The target was the bacterial mRNA interferase MazF: MVKRGDIISAVLPGDYGKPRPVLVVQSDLFDQHPSVTVLPITSHMVDAPLFRLSLDPERTGLNRPSQVMIDKATTIARKRLVQPIGRMPEDDMLRLNRLLAVFMGIVT

The starting design was a 76-residue minibinder with four helices: SEEMVLKMLETSEQESPDDARLGLHTNKDIYVEYAKGNPEIRERAIKIARKLIEEAKKEGDEEAEKAVEKILKKLQ

Backbone model:
Amino acid sequence: MVKRGDIISAVLPGDYGKPRPVLVVQSDLFDQHPSVTVLPITSHMVDAPLFRLSLDPERTGLNRPSQVMIDKATTIARKRLVQPIGRMPEDDMLRLNRLLAVFMGIVT
Amino acid sequence: SEEMVLKMLETSEQESPDDARLGLHTNKDIYVEYAKGNPEIRERAIKIARKLIEEAKKEGDEEAEKAVEKILKKLQ
């Protein structure tokens, strides 16, 4: 049901009960795992190209221009996922994969 | 690396309180570890934590205040 690339409202431990959009980055091979790894999304834009990927609201289902925060990956219980919002376009997901791989030290 | 942590702190200084608080929580072990050996990292992380404590106080958010205070103690 929840798949990699989905954008879903979730409550993260560091947000103290406030829901925010998150991007599912966990492989669909692990969709039965009780937890899910996500990246938070914010509408507060910062110029930090190593840590931020800009998203178009018209292509994602978000309400306003937003950024994925690459350096704040969080693994949470699946029950913390609240409400579907949208989905990442494939071209944005390819760009995300590259940024995440660099951040995680998989590639240079 | 210390350079990367400084870039993370520079970004955090420009973020909204909610984003900065989430980042501090997510990366607290990294900030605490690097603060032991780098005074600039420690000083900047403490400044962010104190700002977030003041923001939590203004909002009346005791849970956020206590959570950030715990991290601040580890940085010092």

The site combined nonpolar patches with charged side chains. The binder's first helix lay against target Ala48 and Phe51, and the loop after it reached target His44, Arg52 and Lys72. The second helix ran past target Arg20, Thr42 and Asp71, placing binder Leu22 among target Leu12, Gly14 and Pro40. Farther along, the binder met target Tyr16 and Lys18.

All structures and binding effects here were computed, and would need confirming by experiment. Each variant was compared with its parent, the best design up to that point.

## Variant 1: Glu15→Leu and Leu22→Phe

With Glu15→Leu and Leu22→Phe introduced, the predicted verdict for binding was severe impairment. No reliable pose emerged. In the parent, Glu15 had formed salt bridges with target Arg52 and Lys72, which leucine cannot do, while Leu22 sat against target Leu12, Gly14, Arg20 and Pro40, where a ring might not fit. Either replacement could have been responsible.

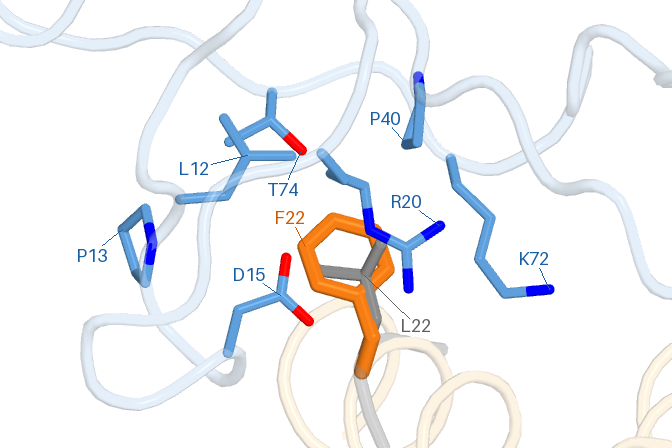
Leu22→Phe near target Leu12, Arg20 and Pro40, with the old side chain in gray, the new one in orange and target residues in blue. These views use one predicted model apiece and draw its polar contacts as dashes; only those that persist from model to model count as bonds in the text.

## Variant 2: Glu15→Gly and Asp19→Glu

In the Glu15→Gly, Asp19→Glu variant, the modelled interaction was greatly weakened, and the binder's placement became uncertain. Glycine removed the acid that had paired with target Arg52 and Lys72. Asp19 had formed a salt bridge with target Arg20, hydrogen-bonded to Thr42 and rested on Met69. Glutamate kept its charge, but the extra carbon may have disturbed that geometry.

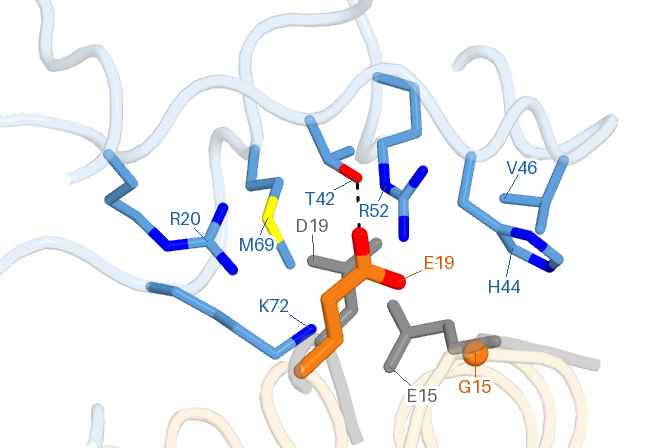
Asp19→Glu and Glu15→Gly with target Arg20, Thr42, Arg52 and Lys72.

## Variant 3: Met4→Arg

The Met4→Arg variant looked like a better binder than its parent in the prediction. Methionine, in the first helix, had leaned on target Phe51, whereas arginine hydrogen-bonded to the backbone of target Phe103. A long side chain with a polar tip may have suited this spot by reaching more of the target. This variant became the parent.

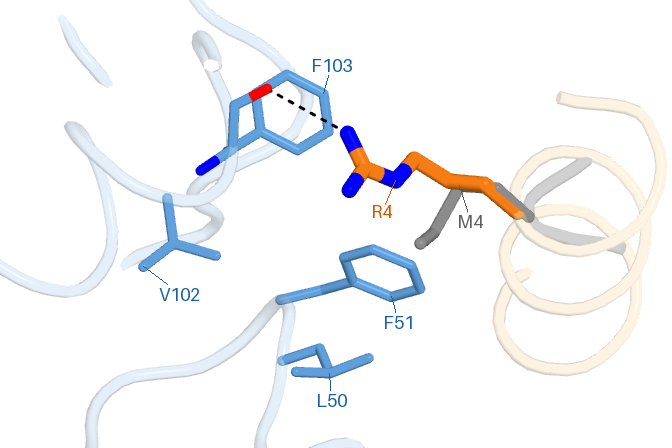
Met4→Arg with target Phe51, Val102 and Phe103.

## Variant 4: Gly23→Ala and Glu59→Arg

When Gly23→Ala and Glu59→Arg were introduced, the computed verdict was a large impairment. No trustworthy pose was found. Gly23, in the second helix, had just grazed target Lys72, and there may have been little room for a methyl group. In the third helix, arginine put a positive charge where Glu59 had paired with target Lys18. The two effects could not be separated.

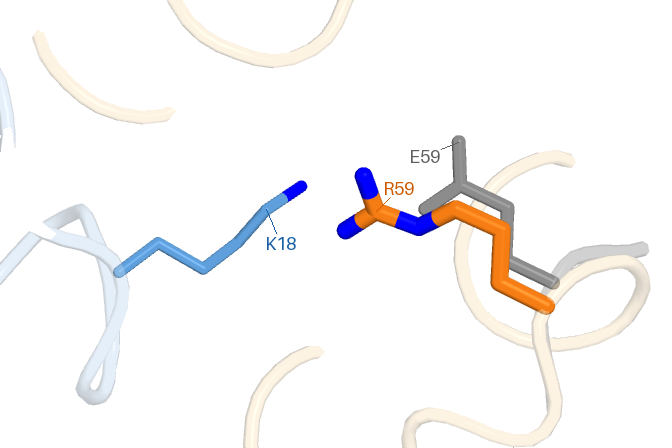
Glu59→Arg beside target Lys18.

## Variant 5: Glu63→Ala

In the Glu63→Ala variant, the predicted interaction was preserved. Glu63, in the fourth helix, had rested against target Tyr16, and alanine hardly reached that ring. The contact apparently contributed little, and the parent was kept.

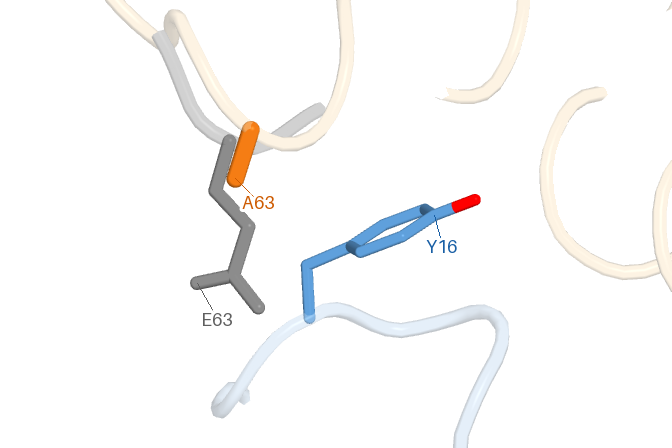
Glu63→Ala beside target Tyr16.

## Variant 6: Thr11→Phe and Asn27→Arg

The Thr11→Phe, Asn27→Arg variant looked like a worse binder in the model. Thr11, in the first helix, had touched target Ala48, while phenylalanine also covered Val46, Phe51 and Arg52. In the second helix, Asn27's hydrogen bond to the backbone of target Asp71 gave way to a salt bridge with that residue.

Meanwhile, binder Lys7 lost target Phe51, and binder Gln14 lost target Val46. The ring may have displaced its neighbours, or the backbone bond may have been worth more than the new ion pair.

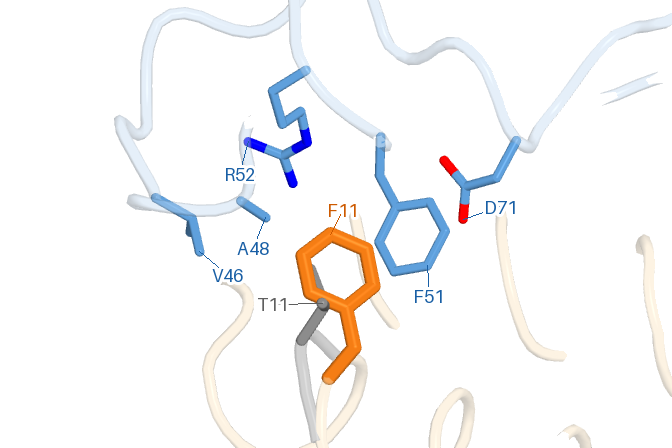
Thr11→Phe with target Val46, Ala48, Phe51 and Arg52.

## Variant 7: Asp61→Glu

With Asp61→Glu introduced, the predicted verdict was improvement. Aspartate, in the loop before the fourth helix, had made no lasting contact with the target. Glutamate formed a salt bridge with target Lys18, while binder Glu59 lost its own. Since one bridge replaced another, the benefit may have come from the longer side chain fitting this spot better. Glu61 was carried forward.

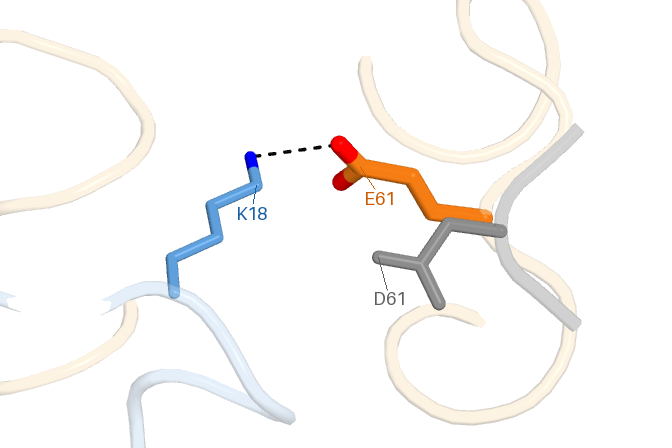
Asp61→Glu beside target Lys18.

## Variant 8: Gly23→Phe and His25→Asn

In the Gly23→Phe, His25→Asn variant, the computed interaction was sharply weakened, leaving no dependable pose. His25 had lain against target Gly14, and asparagine offered a smaller surface. Phenylalanine added a large ring where glycine had skimmed target Lys72. Crowding at position 23 would fit both this result and the alanine one, although neither replacement was tested alone.

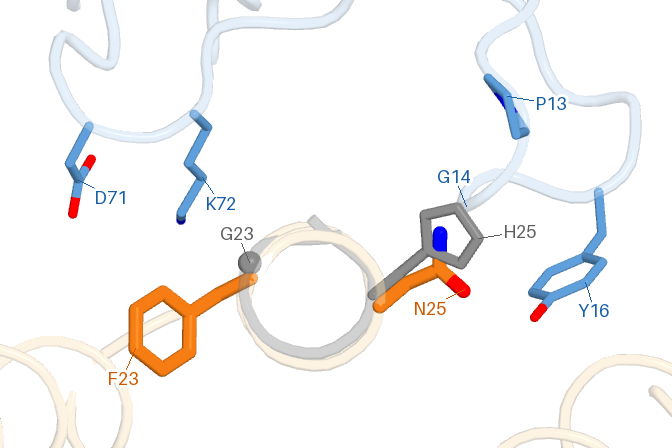
His25→Asn and Gly23→Phe with target Pro13, Gly14, Asp71 and Lys72.

## Variant 9: Ser16→Met and Asn27→Ser

The Ser16→Met, Asn27→Ser variant looked like a far worse binder in the prediction. Methionine kept the loop's contact with target His44, but the short serine at position 27 lost the bond to the backbone of target Asp71. The pose shifted, and binder Arg4 and Gln14 lost their contacts with target Phe103 and Val46, respectively. A missing anchor, a bulkier loop or both could have moved the binder.

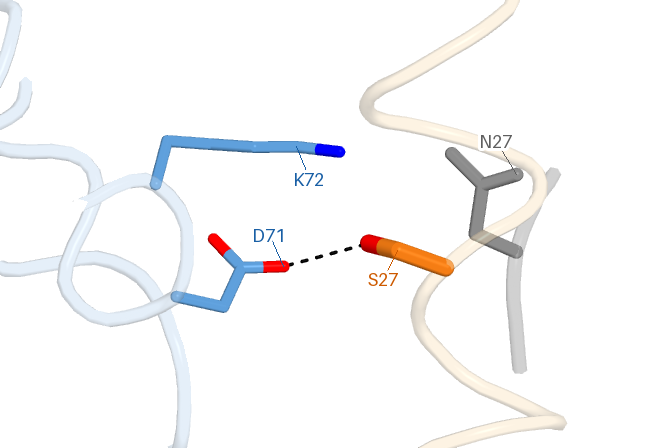
Asn27→Ser near target Asp71 and Lys72, with the old binder superimposed on the new pose.

## Variant 10: Thr11→Met and Glu33→Arg

When Thr11→Met and Glu33→Arg were introduced, the modelled verdict was improvement. Methionine kept threonine's contact with target Ala48 and extended to Phe51, as a flexible nonpolar chain is well suited to do. Binder Leu22 gained contact with target Lys72, while binder Asp19 lost a backbone hydrogen bond to it.

Position 33, in the second helix, had no consistent target contact before or after. Met11 was therefore the more visible explanation, but an effect of the charge reversal could not be excluded. Both replacements entered the parent.

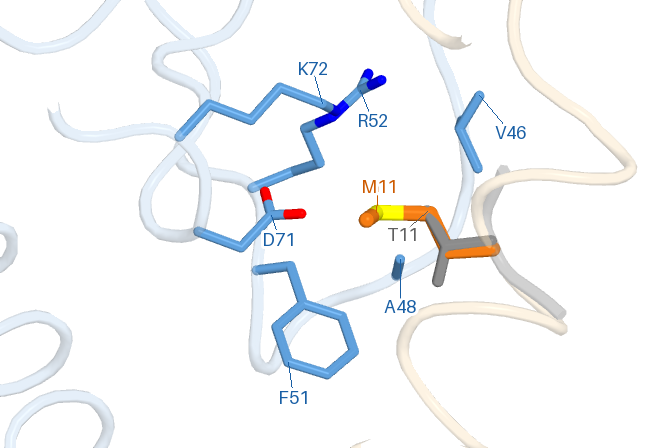
Thr11→Met with target Val46, Ala48 and Phe51.

## Variant 11: Ala64→Ile

In the Ala64→Ile variant, the predicted interaction was essentially preserved. Both side chains lay against target Tyr16 from the fourth helix. Binder Arg21 gained a hydrogen bond to the backbone of target Gly14, but binder Glu61 lost its salt bridge and Glu15 came near the like charge of target Asp71. The added bulk brought no net benefit, so alanine stayed.

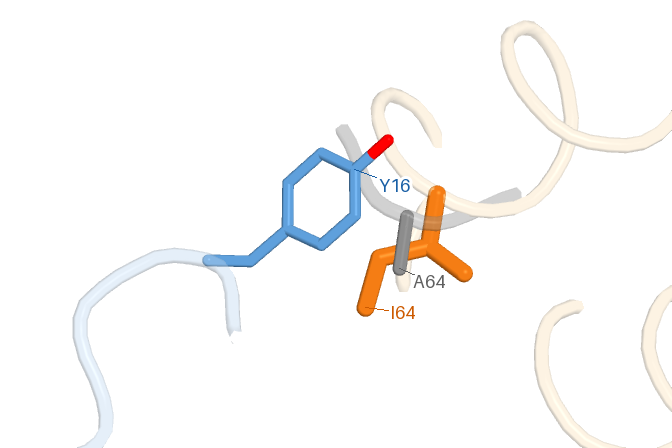
Ala64→Ile beside target Tyr16.

## Variant 12: Glu61→Gln

The Glu61→Gln variant looked neither better nor worse than the parent in the model. Glutamine, similar in length but uncharged, lost the salt bridge and only brushed target Lys18. This suggested that the earlier gain at position 61 had not depended on the ion pair. Glutamate was retained.

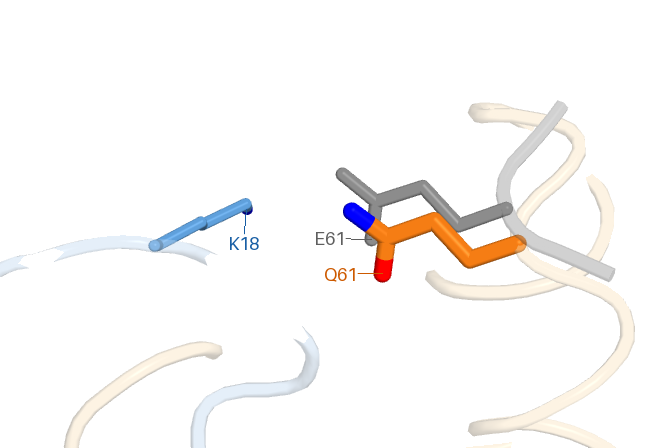
Glu61→Gln beside target Lys18.

## Variant 13: Ala64→Val

With Ala64→Val introduced, the computed verdict was no real change. Valine touched target Tyr16 just as alanine had, and binder Glu15 again approached target Asp71. A small nonpolar side chain seemed sufficient, and the parent stood.

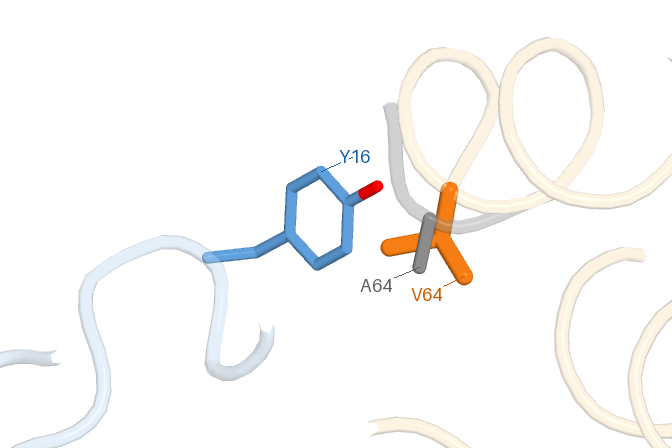
Ala64→Val beside target Tyr16.

## Variant 14: Glu61→Arg

In the Glu61→Arg variant, the modelled interaction was preserved. Arginine gave up the salt bridge and lay against target Lys18 despite their like charges, while hydrogen-bonding to the backbone of target Asp15 and Tyr16. Those bonds may have offset the repulsion. Three longer side chains of differing charge had now fared alike here, and Glu61 remained.

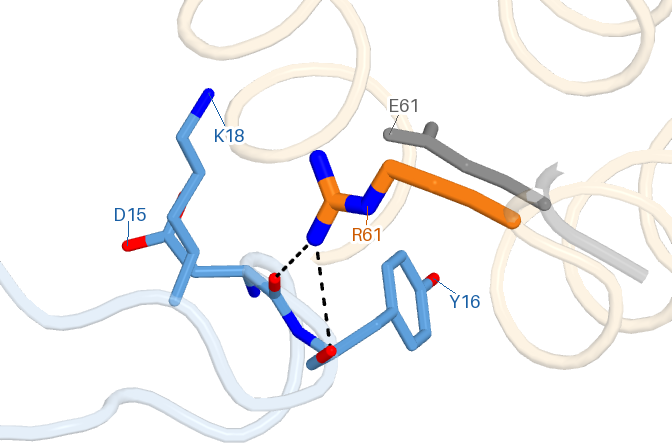
Glu61→Arg with target Asp15, Tyr16 and Lys18.

## Variant 15: Asn27→Ala

The Asn27→Ala variant looked like a worse binder in the prediction. Alanine lost the hydrogen bond to the backbone of target Asp71 and made no stable contact in its place. Binder Leu22 also left target Lys72, though binder Asp19 regained its backbone bond there. This single replacement isolated the value of Asn27 and suggested that its loss had also contributed in the arginine and serine variants.

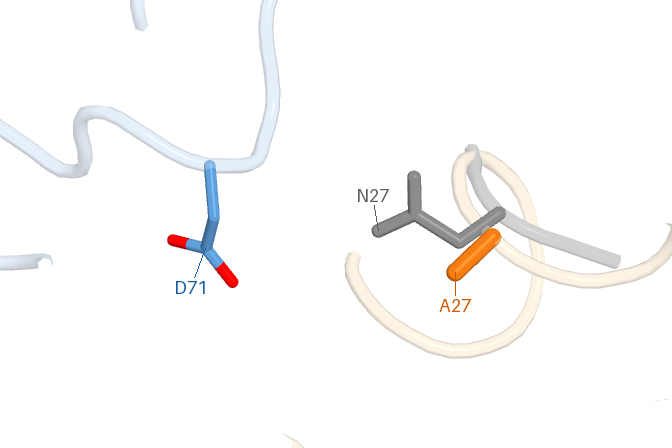
Asn27→Ala beside target Asp71.

## Variant 16: Glu63→Asp

When Glu63→Asp was introduced, the predicted verdict was no appreciable change. Glutamate only skimmed target Tyr16 in this parent, and aspartate did the same. As with alanine, the position appeared peripheral, and the replacement was not kept.

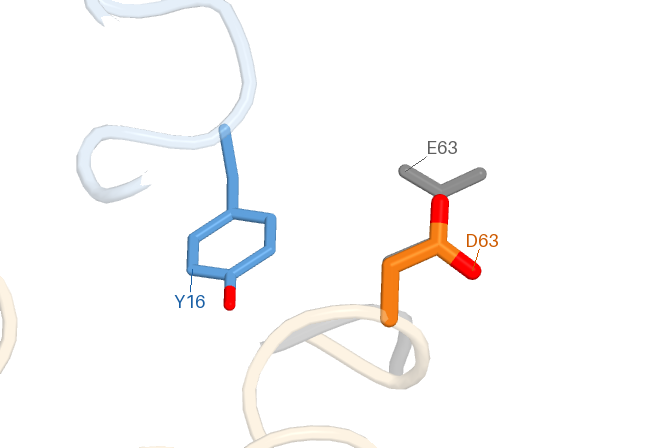
Glu63→Asp beside target Tyr16.

## Variant 17: Leu22→Trp

In the Leu22→Trp variant, the computed interaction was greatly weakened. Tryptophan still touched target Leu12, Pro40 and Lys72 and added a hydrogen bond to Thr74, but it lost leucine's contacts with Gly14 and Arg20. Binder His25 also came away from target Gly14, and binder Glu61 lost its salt bridge. The large ring probably could not settle where leucine had, which would also fit the earlier phenylalanine result.

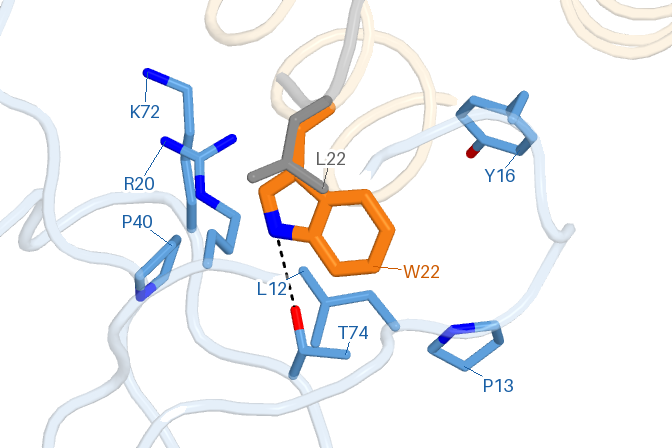
Leu22→Trp with target Leu12, Arg20, Pro40, Lys72 and Thr74.

## Variant 18: Gln14→Val and Glu15→Trp

The Gln14→Val, Glu15→Trp variant looked like a much worse binder in the model, which could not place it with confidence. Gln14, at the end of the first helix, had rested on target Val46, and tryptophan could not reproduce Glu15's salt bridges with target Arg52 and Lys72. Every variant lacking Glu15 had lost a reliable pose, pointing to the importance of this acid, although each carried a second replacement.

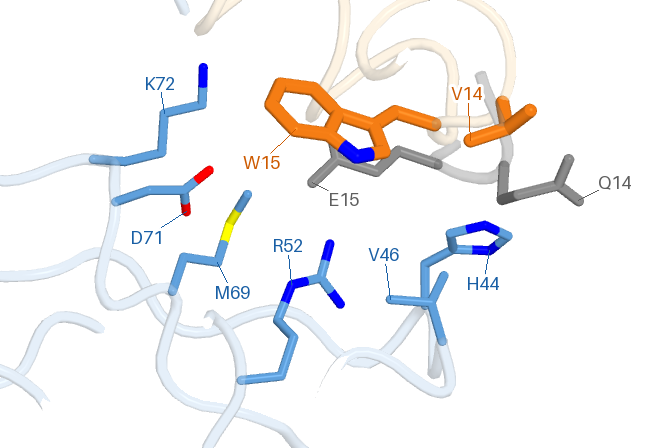
Glu15→Trp and Gln14→Val with target His44, Val46, Arg52 and Lys72.

## Variant 19: Arg4→Val and Gln76→Glu

With Arg4→Val and Gln76→Glu introduced, the predicted verdict was impairment. In this parent, Arg4 only grazed target Phe51, Val102 and Phe103, whereas valine sat against Phe51. Binder Leu22 lost target Lys72, and binder Asp19 regained its backbone bond there. The terminal position 76 had no regular target contact in either form. The contacts did not clearly explain the result, though it agreed with the earlier preference for arginine at position 4.

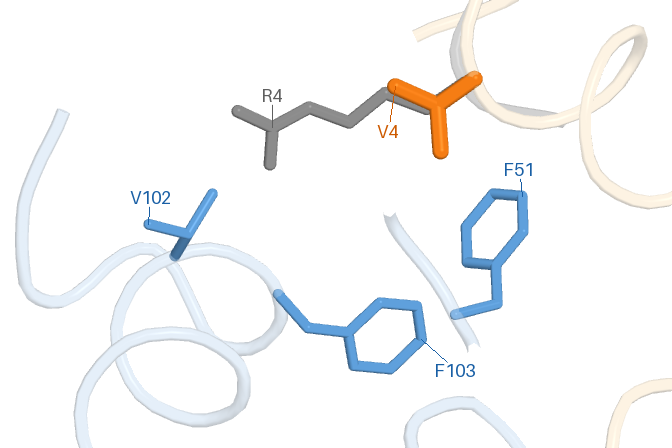
Arg4→Val with target Phe51, Val102 and Phe103.

## The resulting design

The best design overall was variant 10, carrying Met4→Arg, Thr11→Met, Glu33→Arg and Asp61→Glu: SEERVLKMLEMSEQESPDDARLGLHTNKDIYVRYAKGNPEIRERAIKIARKLIEEAKKEGEEEAEKAVEKILKKLQ

It was predicted to bind far better than the starting design, and its interface was modelled with confidence.

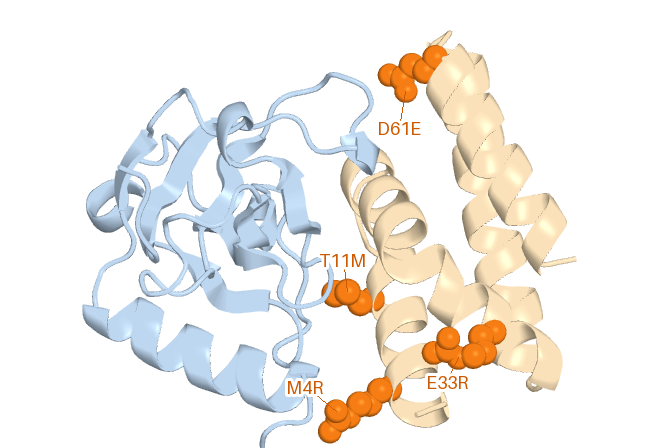
The final complex, with the target in pale blue, the binder in pale orange and the side chains that differ from the start as orange spheres.

At the centre of the interface, the predictions favored keeping binder Leu22 as a medium-sized aliphatic side chain against target Leu12, Gly14 and Pro40, and binder Asn27 as a hydrogen-bond partner for the backbone of target Asp71. Single replacements supported both. Paired replacements gave less direct support for an acid at binder position 15 between target Arg52 and Lys72, a short acid at 19 beside target Arg20 and Thr42, and glycine at 23.

Around that centre, the predictions favored arginine at binder position 4 and, together with Arg33, a flexible methionine at 11 over target Ala48 and Phe51. Near target Lys18, binder position 61 appeared to need more length than aspartate but no particular charge. Binder positions 63 and 64, beside target Tyr16, tolerated every replacement tried without gaining from any. The changes to avoid were large rings at binder position 22, loss of the Asn27 hydrogen bond and, less certainly, removal of the charge at 15 or added bulk at 23.